The binder covered a stretch of β-strands and flanking loops on a VOC domain-containing protein from Lentisphaera, a surface with hydrophobic side chains, exposed backbone and a few positive charges.

Target sequence: MYERNYGIIISVDDLDRAREFYRDTLLLGAPVVDSNHWVEFQLSNGLVLGVRQQPNASAQKGCNTMWVYYSVNYSDIREQLLDAGFAPLKIAAPPVGLKAEIFSDPEGNRFTLAQKPQ

Starting binder, a 69-residue minibinder: SENYSEEEREQLRAFAKWVADVAFDYWKENGLSSSDFAEGVRNLKIIFRAIIGDKEADEYLQAKIDEYQ

A model of the two together, with the target as the first chain:
Amino acid sequence: MYERNYGIIISVDDLDRAREFYRDTLLLGAPVVDSNHWVEFQLSNGLVLGVRQQPNASAQKGCNTMWVYYSVNYSDIREQLLDAGFAPLKIAAPPVGLKAEIFSDPEGNRFTLAQKPQ
Amino acid sequence: SENYSEEEREQLRAFAKWVADVAFDYWKENGLSSSDFAEGVRNLKIIFRAIIGDKEADEYLQAKIDEYQ
Repeated sequence: MYERNYGIIISVDDLDRAREFYRDTLLLGAPVVDSNHWVEFQLSNGLVLGVRQQPNASAQKGCNTMWVYYSVNYSDIREQLLDAGFAPLKIAAPPVGLKAEIFSDPEGNRFTLAQKPQ
Repeated sequence: SENYSEEEREQLRAFAKWVADVAFDYWKENGLSSSDFAEGVRNLKIIFRAIIGDKEADEYLQAKIDEYQ
């Protein structure tokens, strides 16, 4: 069964806070779609990140999320995350020679920030 | 899609495997419901297909899915 490949979708309780995080802290810039219940960001790898307002997703919030931000601006984004109080999770070291770290957004949605080759 | 060297392709494969391993280990630790697990896999498939191509992504992730059960 072919599913429409729309992009990555994450669900959040507080869309306003999530919008601010992805726009300003993760440096994705202005959303390409922006509403009271749905926000879309263009990713550097050509994918779309969709953020859905879905309060009352109760048990396991954010536990099923892992997406990848593969960017040429790794160092700038990493510095912005640290300055905003978001530290990388100490889970497992990435493969040798790769700059990659796992972070969480304010609601525990995990993502990997990785350096794209120049 | 991107025009990557063979060395860059190999790094992308190692990176993709690492992301998937971390994600599946975390999901197993949390004992996700079937629907939450399916949602997580859907997002990973979209990402992996974009990074290492449909065939390689689907094969690797299917193996992880089989191990998860």

The binder met this surface mainly through its first two helices. All structures and outcomes here were computed, and none rests on a binding measurement. Each variant was made from the best binder so far, the working design, and compared with it.

## Variant 1: position 42

The first swap put phenylalanine in place of Arg42, which lay in helix 2 against target Ile9. It scored far below the starting design. The ring found no lasting partner, suggesting that this edge suited a flexible, polar side chain better.

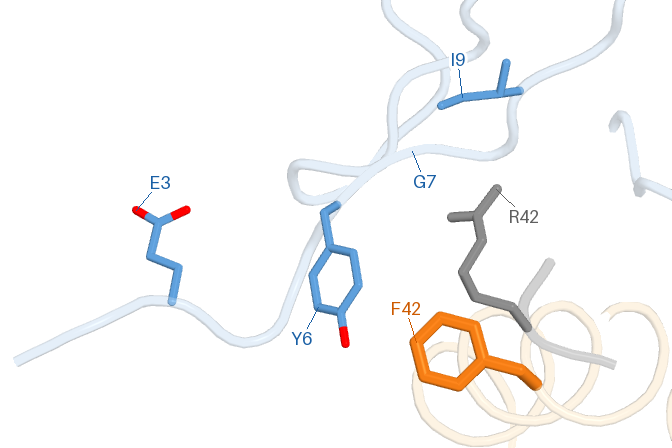
Phenylalanine (orange) in place of Arg42 (gray), with target Tyr6, Gly7 and Ile9 (blue). These views use one predicted model apiece and draw its polar contacts as dashes; the description keeps to bonds found in a majority of the models.

## Variant 2: position 44

Tyrosine went in place of Leu44, a helix 2 residue resting on target Met66. This was predicted to impair binding. Tyrosine only grazed target Met66 and Val68, and binder Val19 lost hold of target Met66 and Thr112, so the larger ring may have disturbed nearby packing.

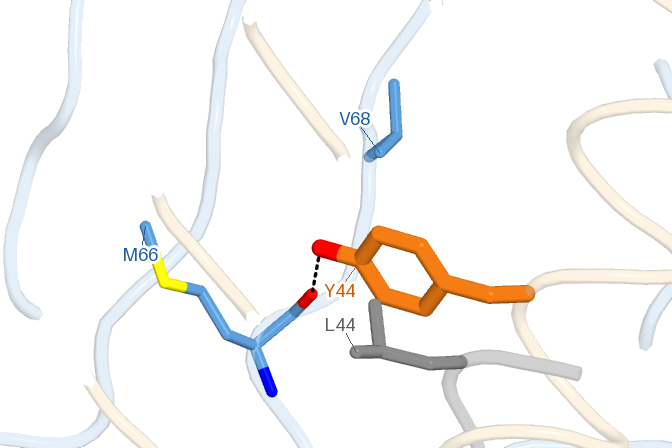
Tyrosine in place of Leu44, with target Met66 and Val68.

## Variant 3: position 26

Lysine was tried in place of Tyr26, which leaned from helix 1 onto target Cys63 and Arg110. The swap was predicted to be harmless but was not kept. Lysine made no stable contact, so the tyrosine ring had probably contributed little.

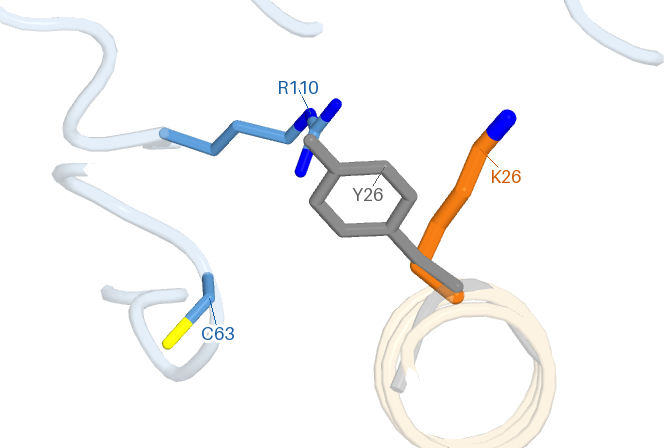
Lysine in place of Tyr26, with target Cys63 and Arg110.

## Variant 4: position 39

Valine in place of Glu39 altered the helix 2 residue that formed a salt bridge with target Arg52. The variant scored far below the working design. Valine merely brushed target Ile9 and Asn64, and the lost charge pairing was the likely cost.

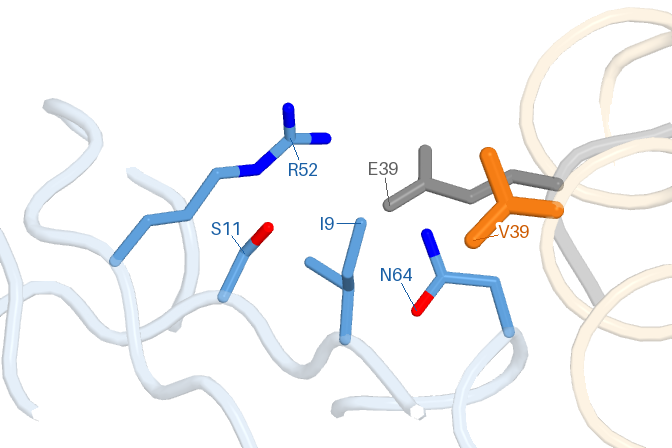
Valine in place of Glu39, with target Ile9, Arg52 and Asn64.

## Variant 5: position 27

Next came asparagine in place of Trp27, which reached from helix 1 to cover target Asn64 and hydrogen-bond to the backbone of target Cys63. Predicted binding was severely impaired. Asparagine hardly met target Asn64 or Met66. Though polar, it apparently lacked the indole's reach and breadth.

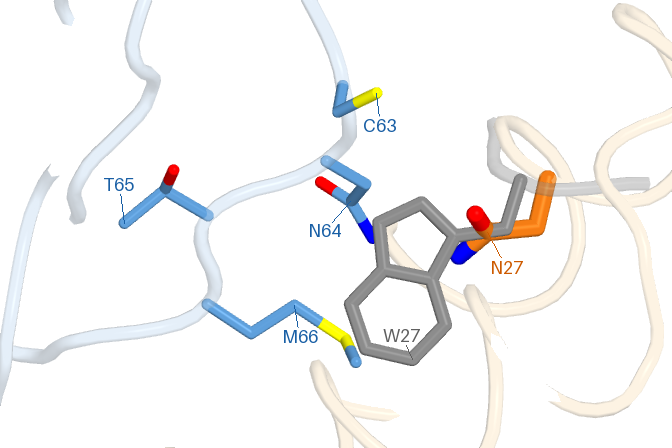
Asparagine in place of Trp27, with target Cys63, Asn64 and Met66.

## Variant 6: position 18

Glutamate went in place of Trp18 in helix 1. The tryptophan nestled among target Ala93, Pro94, Pro95, Ala100, Ile102 and Thr112, hydrogen-bonding to the Ala93 backbone. The swap was predicted to be very harmful. No reliable bound arrangement emerged, plausibly because a charge had replaced a large anchor in a mostly nonpolar pocket.

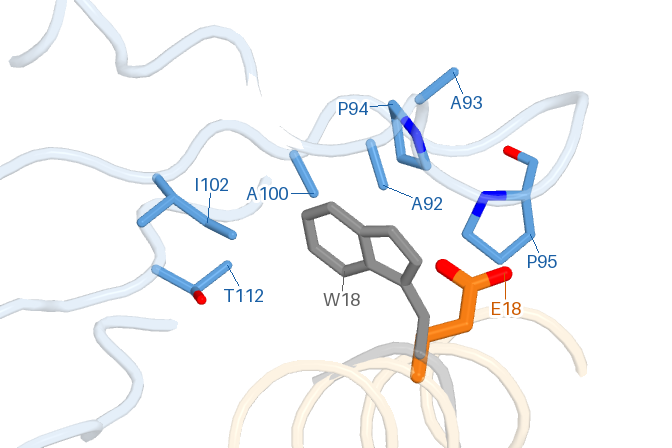
Glutamate in place of Trp18, overlaid on the earlier design's pose, with target Ala93, Pro94, Pro95 and Ile102.

## Variant 7: positions 26 and 36

This variant combined arginine in place of Tyr26 with leucine in place of Asp36. The tyrosine touched target Cys63 and Arg110, while the aspartate, in helix 2, met target Asn64 and made a backbone hydrogen bond to it. The pair scored above the working design and was carried forward.

Arginine kept tyrosine's partners and hydrogen-bonded to the backbone of target Gly62, despite the like charge of Arg110 nearby. Leucine preserved the Asn64 contacts and added packing against target Gln60. Either swap could have supplied the gain.

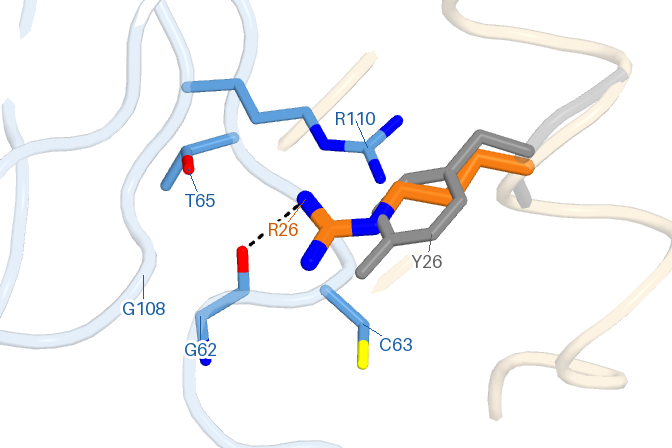
Arginine in place of Tyr26, with target Gly62, Cys63 and Arg110.

## Variant 8: positions 12 and 42

Alanine in place of Leu12 came with lysine in place of Arg42. The leucine, in helix 1, touched target Tyr70; the arginine lay against target Ile9 and now hydrogen-bonded to the backbone of target Gly7. Together the swaps were predicted to be harmful. Alanine scarcely reached Tyr70 and lysine held no consistent contact, so either loss may have mattered.

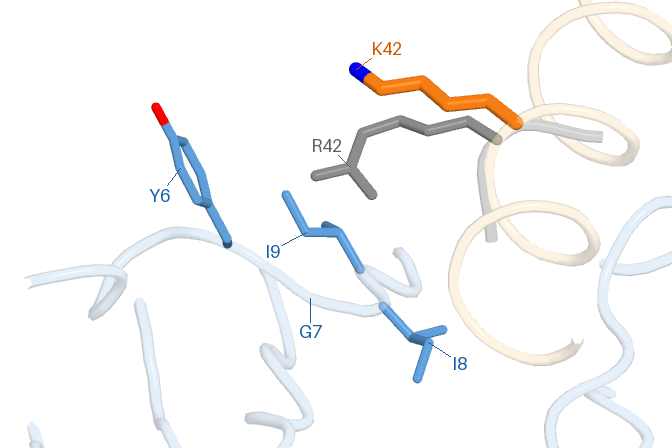
Lysine in place of Arg42, with target Gly7 and Ile9.

## Variant 9: position 46

Valine was put in place of Ile46, which sat in helix 2 against target Gly7 and Leu47. The variant scored level with the working design, which stayed. Valine kept those partners and also met target Tyr6, so the extra carbon seemed dispensable.

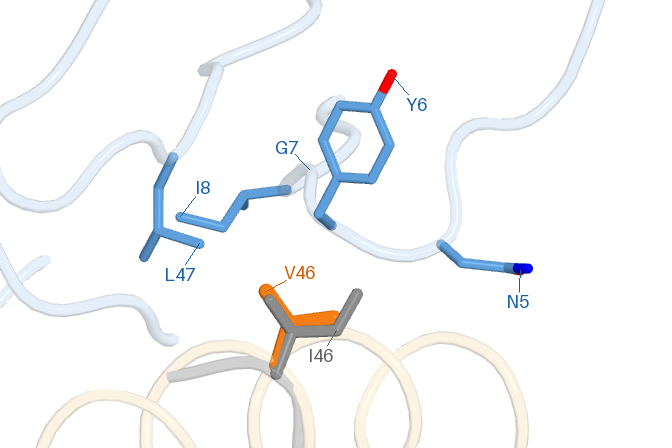
Valine in place of Ile46, with target Tyr6, Gly7 and Leu47.

## Variant 10: position 12

Methionine in place of Leu12 revisited the contact with target Tyr70. Predicted binding was essentially unchanged, and leucine remained. Methionine reached target Pro117 as well as Tyr70, but contacts slipped at binder Trp18 and Asn30, perhaps offsetting any benefit.

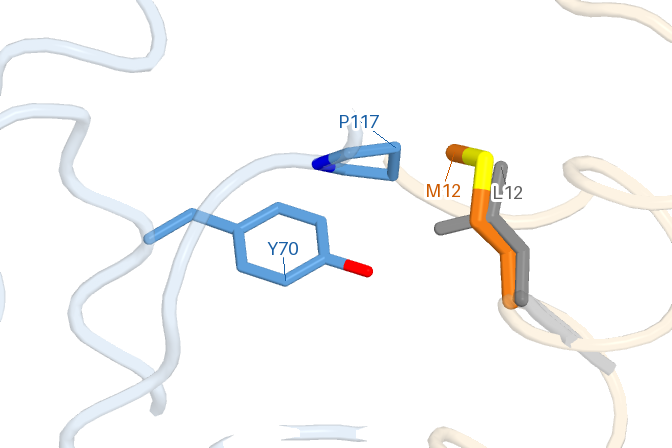
Methionine in place of Leu12, with target Tyr70 and Pro117.

## Variant 11: position 4

Phenylalanine went in place of Tyr4, a binder loop residue that just skimmed target Tyr70. This was predicted to be harmless and was not adopted. Phenylalanine had no regular target partner, consistent with a peripheral position whose hydroxyl mattered little.

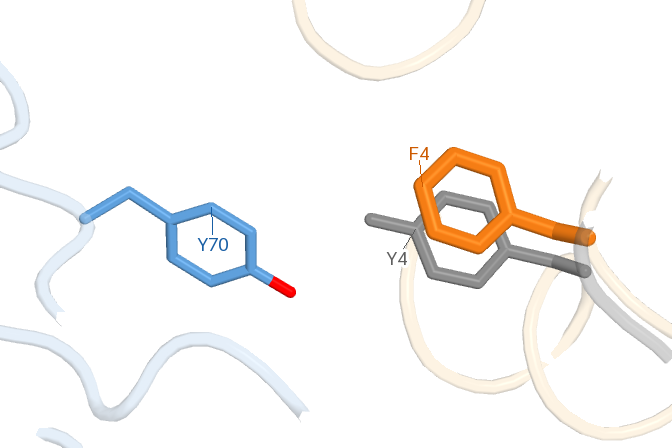
Phenylalanine in place of Tyr4, with target Tyr70.

## Variant 12: positions 32 and 44

The swaps were valine in place of Leu32 and valine in place of Leu44. The former leucine, in the loop between the helices, rested on target Gln60 and Asn64; the latter touched target Met66 only lightly in this model. The variant scored below the working design. Val32 made just glancing contact with target Gln60 and Cys63, and Val44 with Met66. Shortening probably loosened the fit, though the effects could not be separated.

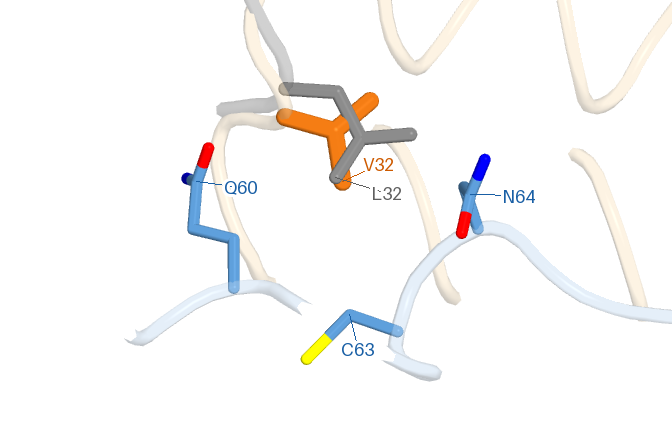
Valine in place of Leu32, with target Gln60, Cys63 and Asn64.

## Variant 13: position 26

Lysine was tried in place of Arg26, which hydrogen-bonded to the target's Gly62 backbone and lay along its Cys63 and Arg110. The swap was predicted to impair binding. Lysine retained only the Arg110 contact. Since it had earlier matched tyrosine, arginine's advantage probably came from the reach and hydrogen bonding of its guanidinium group rather than from charge alone.

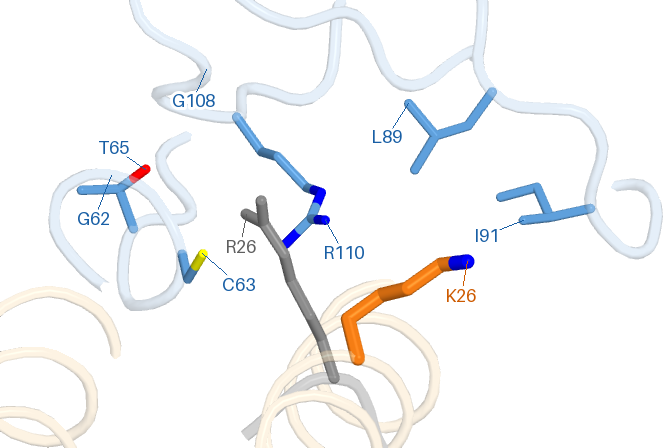
Lysine in place of Arg26, with target Gly62, Cys63 and Arg110.

## Variant 14: position 8

Phenylalanine went in place of Glu8, which sat early in helix 1, in faint contact with target Pro117. Predicted to improve binding, this variant became the working design. The ring settled against target Leu98 and Pro117, nonpolar partners that likely suited it better than a carboxylate. Nearby, binder Gln11 shifted from target Leu98 to Val96, and binder Leu12 left target Tyr70.

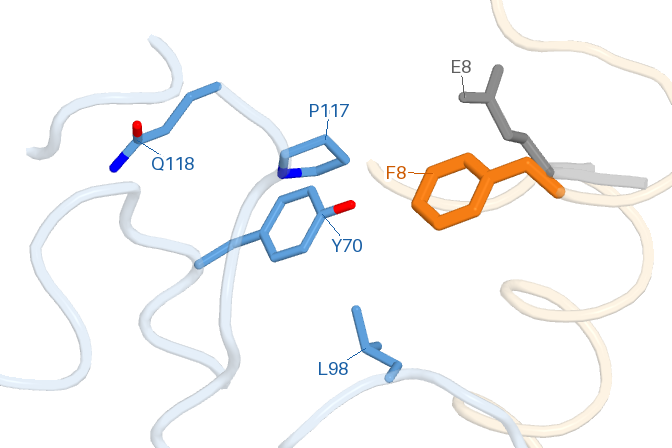
Phenylalanine in place of Glu8, with target Leu98 and Pro117.

## Variant 15: position 44

Isoleucine in place of Leu44 changed the shape of the side chain resting on target Met66. The result scored below the working design. Isoleucine had no persistent target contact. Considered alongside tyrosine and valine, this suggested that the site favored leucine's particular length and branching.

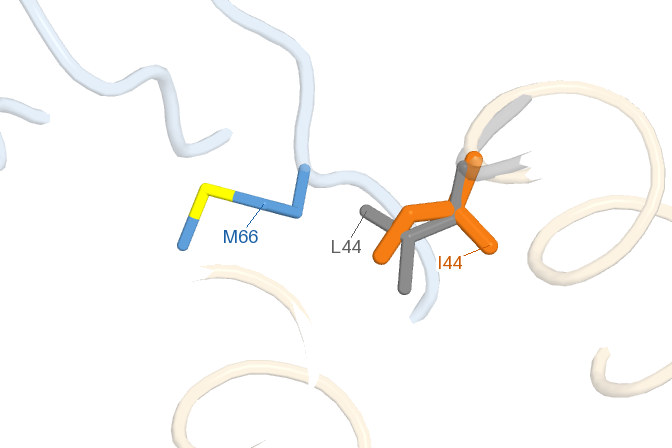
Isoleucine in place of Leu44, with target Met66.

## Variant 16: positions 14 and 36

Isoleucine in place of Ala14 accompanied threonine in place of Leu36. The alanine, in helix 1, was marginally in touch with target Val96; the leucine covered target Gln60 and Asn64, with a backbone hydrogen bond to the latter. The combination was predicted to be very harmful.

Isoleucine met target Pro95, while threonine kept leucine's contacts and hydrogen-bonded to Gln60, which did not explain the drop. Binder Trp18 lost its contact with target Ile91 and its hydrogen bond to the target's Ala92 backbone, so that anchor may have been disturbed. Neither swap could be singled out.

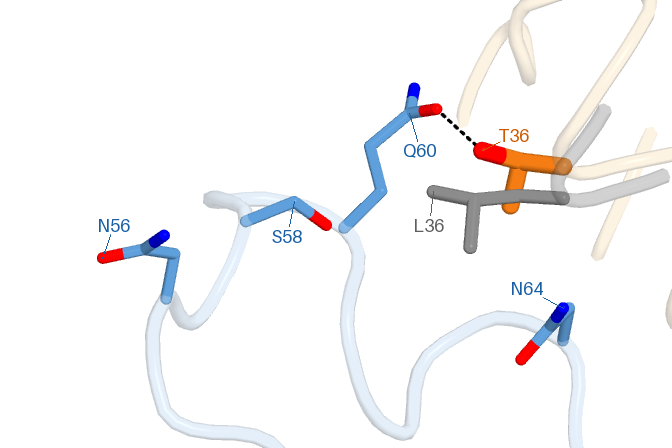
Threonine in place of Leu36, with target Gln60 and Asn64.

## Variant 17: position 47

Serine was put in place of Ile47, which lay in helix 2 against target Ile8, Trp67 and Val68. The swap was predicted to be helpful and was kept. Serine gave up Ile8, stayed against Trp67 and Val68, and hydrogen-bonded to the Val68 backbone. Satisfying a polar backbone group apparently outweighed the lost hydrophobic bulk.

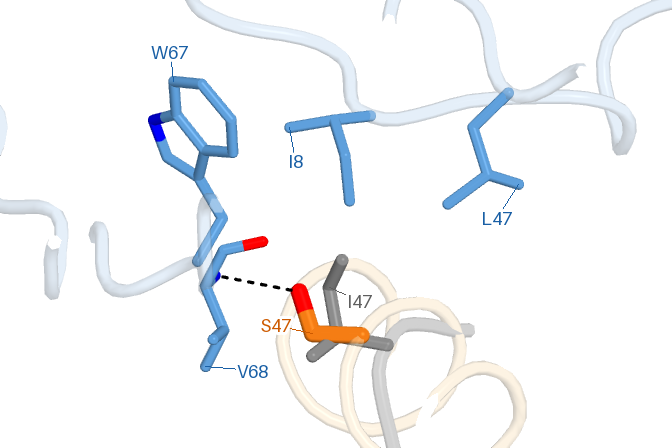
Serine in place of Ile47, with target Ile8, Trp67 and Val68.

## What the target favored

Variant 17 was the best overall, carrying Phe8, Arg26, Leu36 and Ser47. It scored far above the starting design, and its interface was predicted with confidence.

Final sequence: SENYSEEFREQLRAFAKWVADVAFDRWKENGLSSSLFAEGVRNLKISFRAIIGDKEADEYLQAKIDEYQ

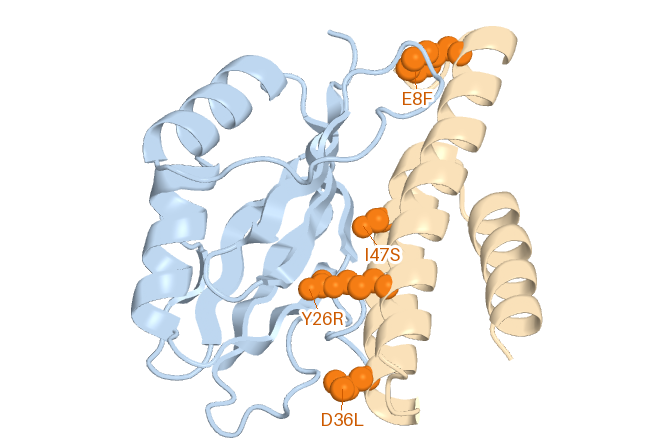
The final complex, with the target pale blue, the binder pale orange and side chains that differ from the start as orange spheres.

The predictions favored aromatic anchors on binder helix 1: Trp18 in the pocket by target Pro94 and Ile102, Trp27 at target Cys63 and Asn64, and Phe8 against target Leu98 and Pro117. Binder Phe15 and Val19 covered the hydrophobic strands around target Val68 but were never varied. Leucine was preferred at binder position 44, while its merits at 32 and 36 were seen only in paired swaps.

The favored polar residues had specific partners. Binder Glu39 paired with target Arg52, and binder Arg26, Arg42 and Ser47 hydrogen-bonded to the target backbone at Gly62, Gly7 and Val68, respectively. Binder positions 4, 12 and 46 tolerated conservative changes. The predictions argued against trading either tryptophan for a smaller polar residue, removing the acid at 39, reshaping Leu44, putting a ring at 42, or treating lysine as a substitute for arginine.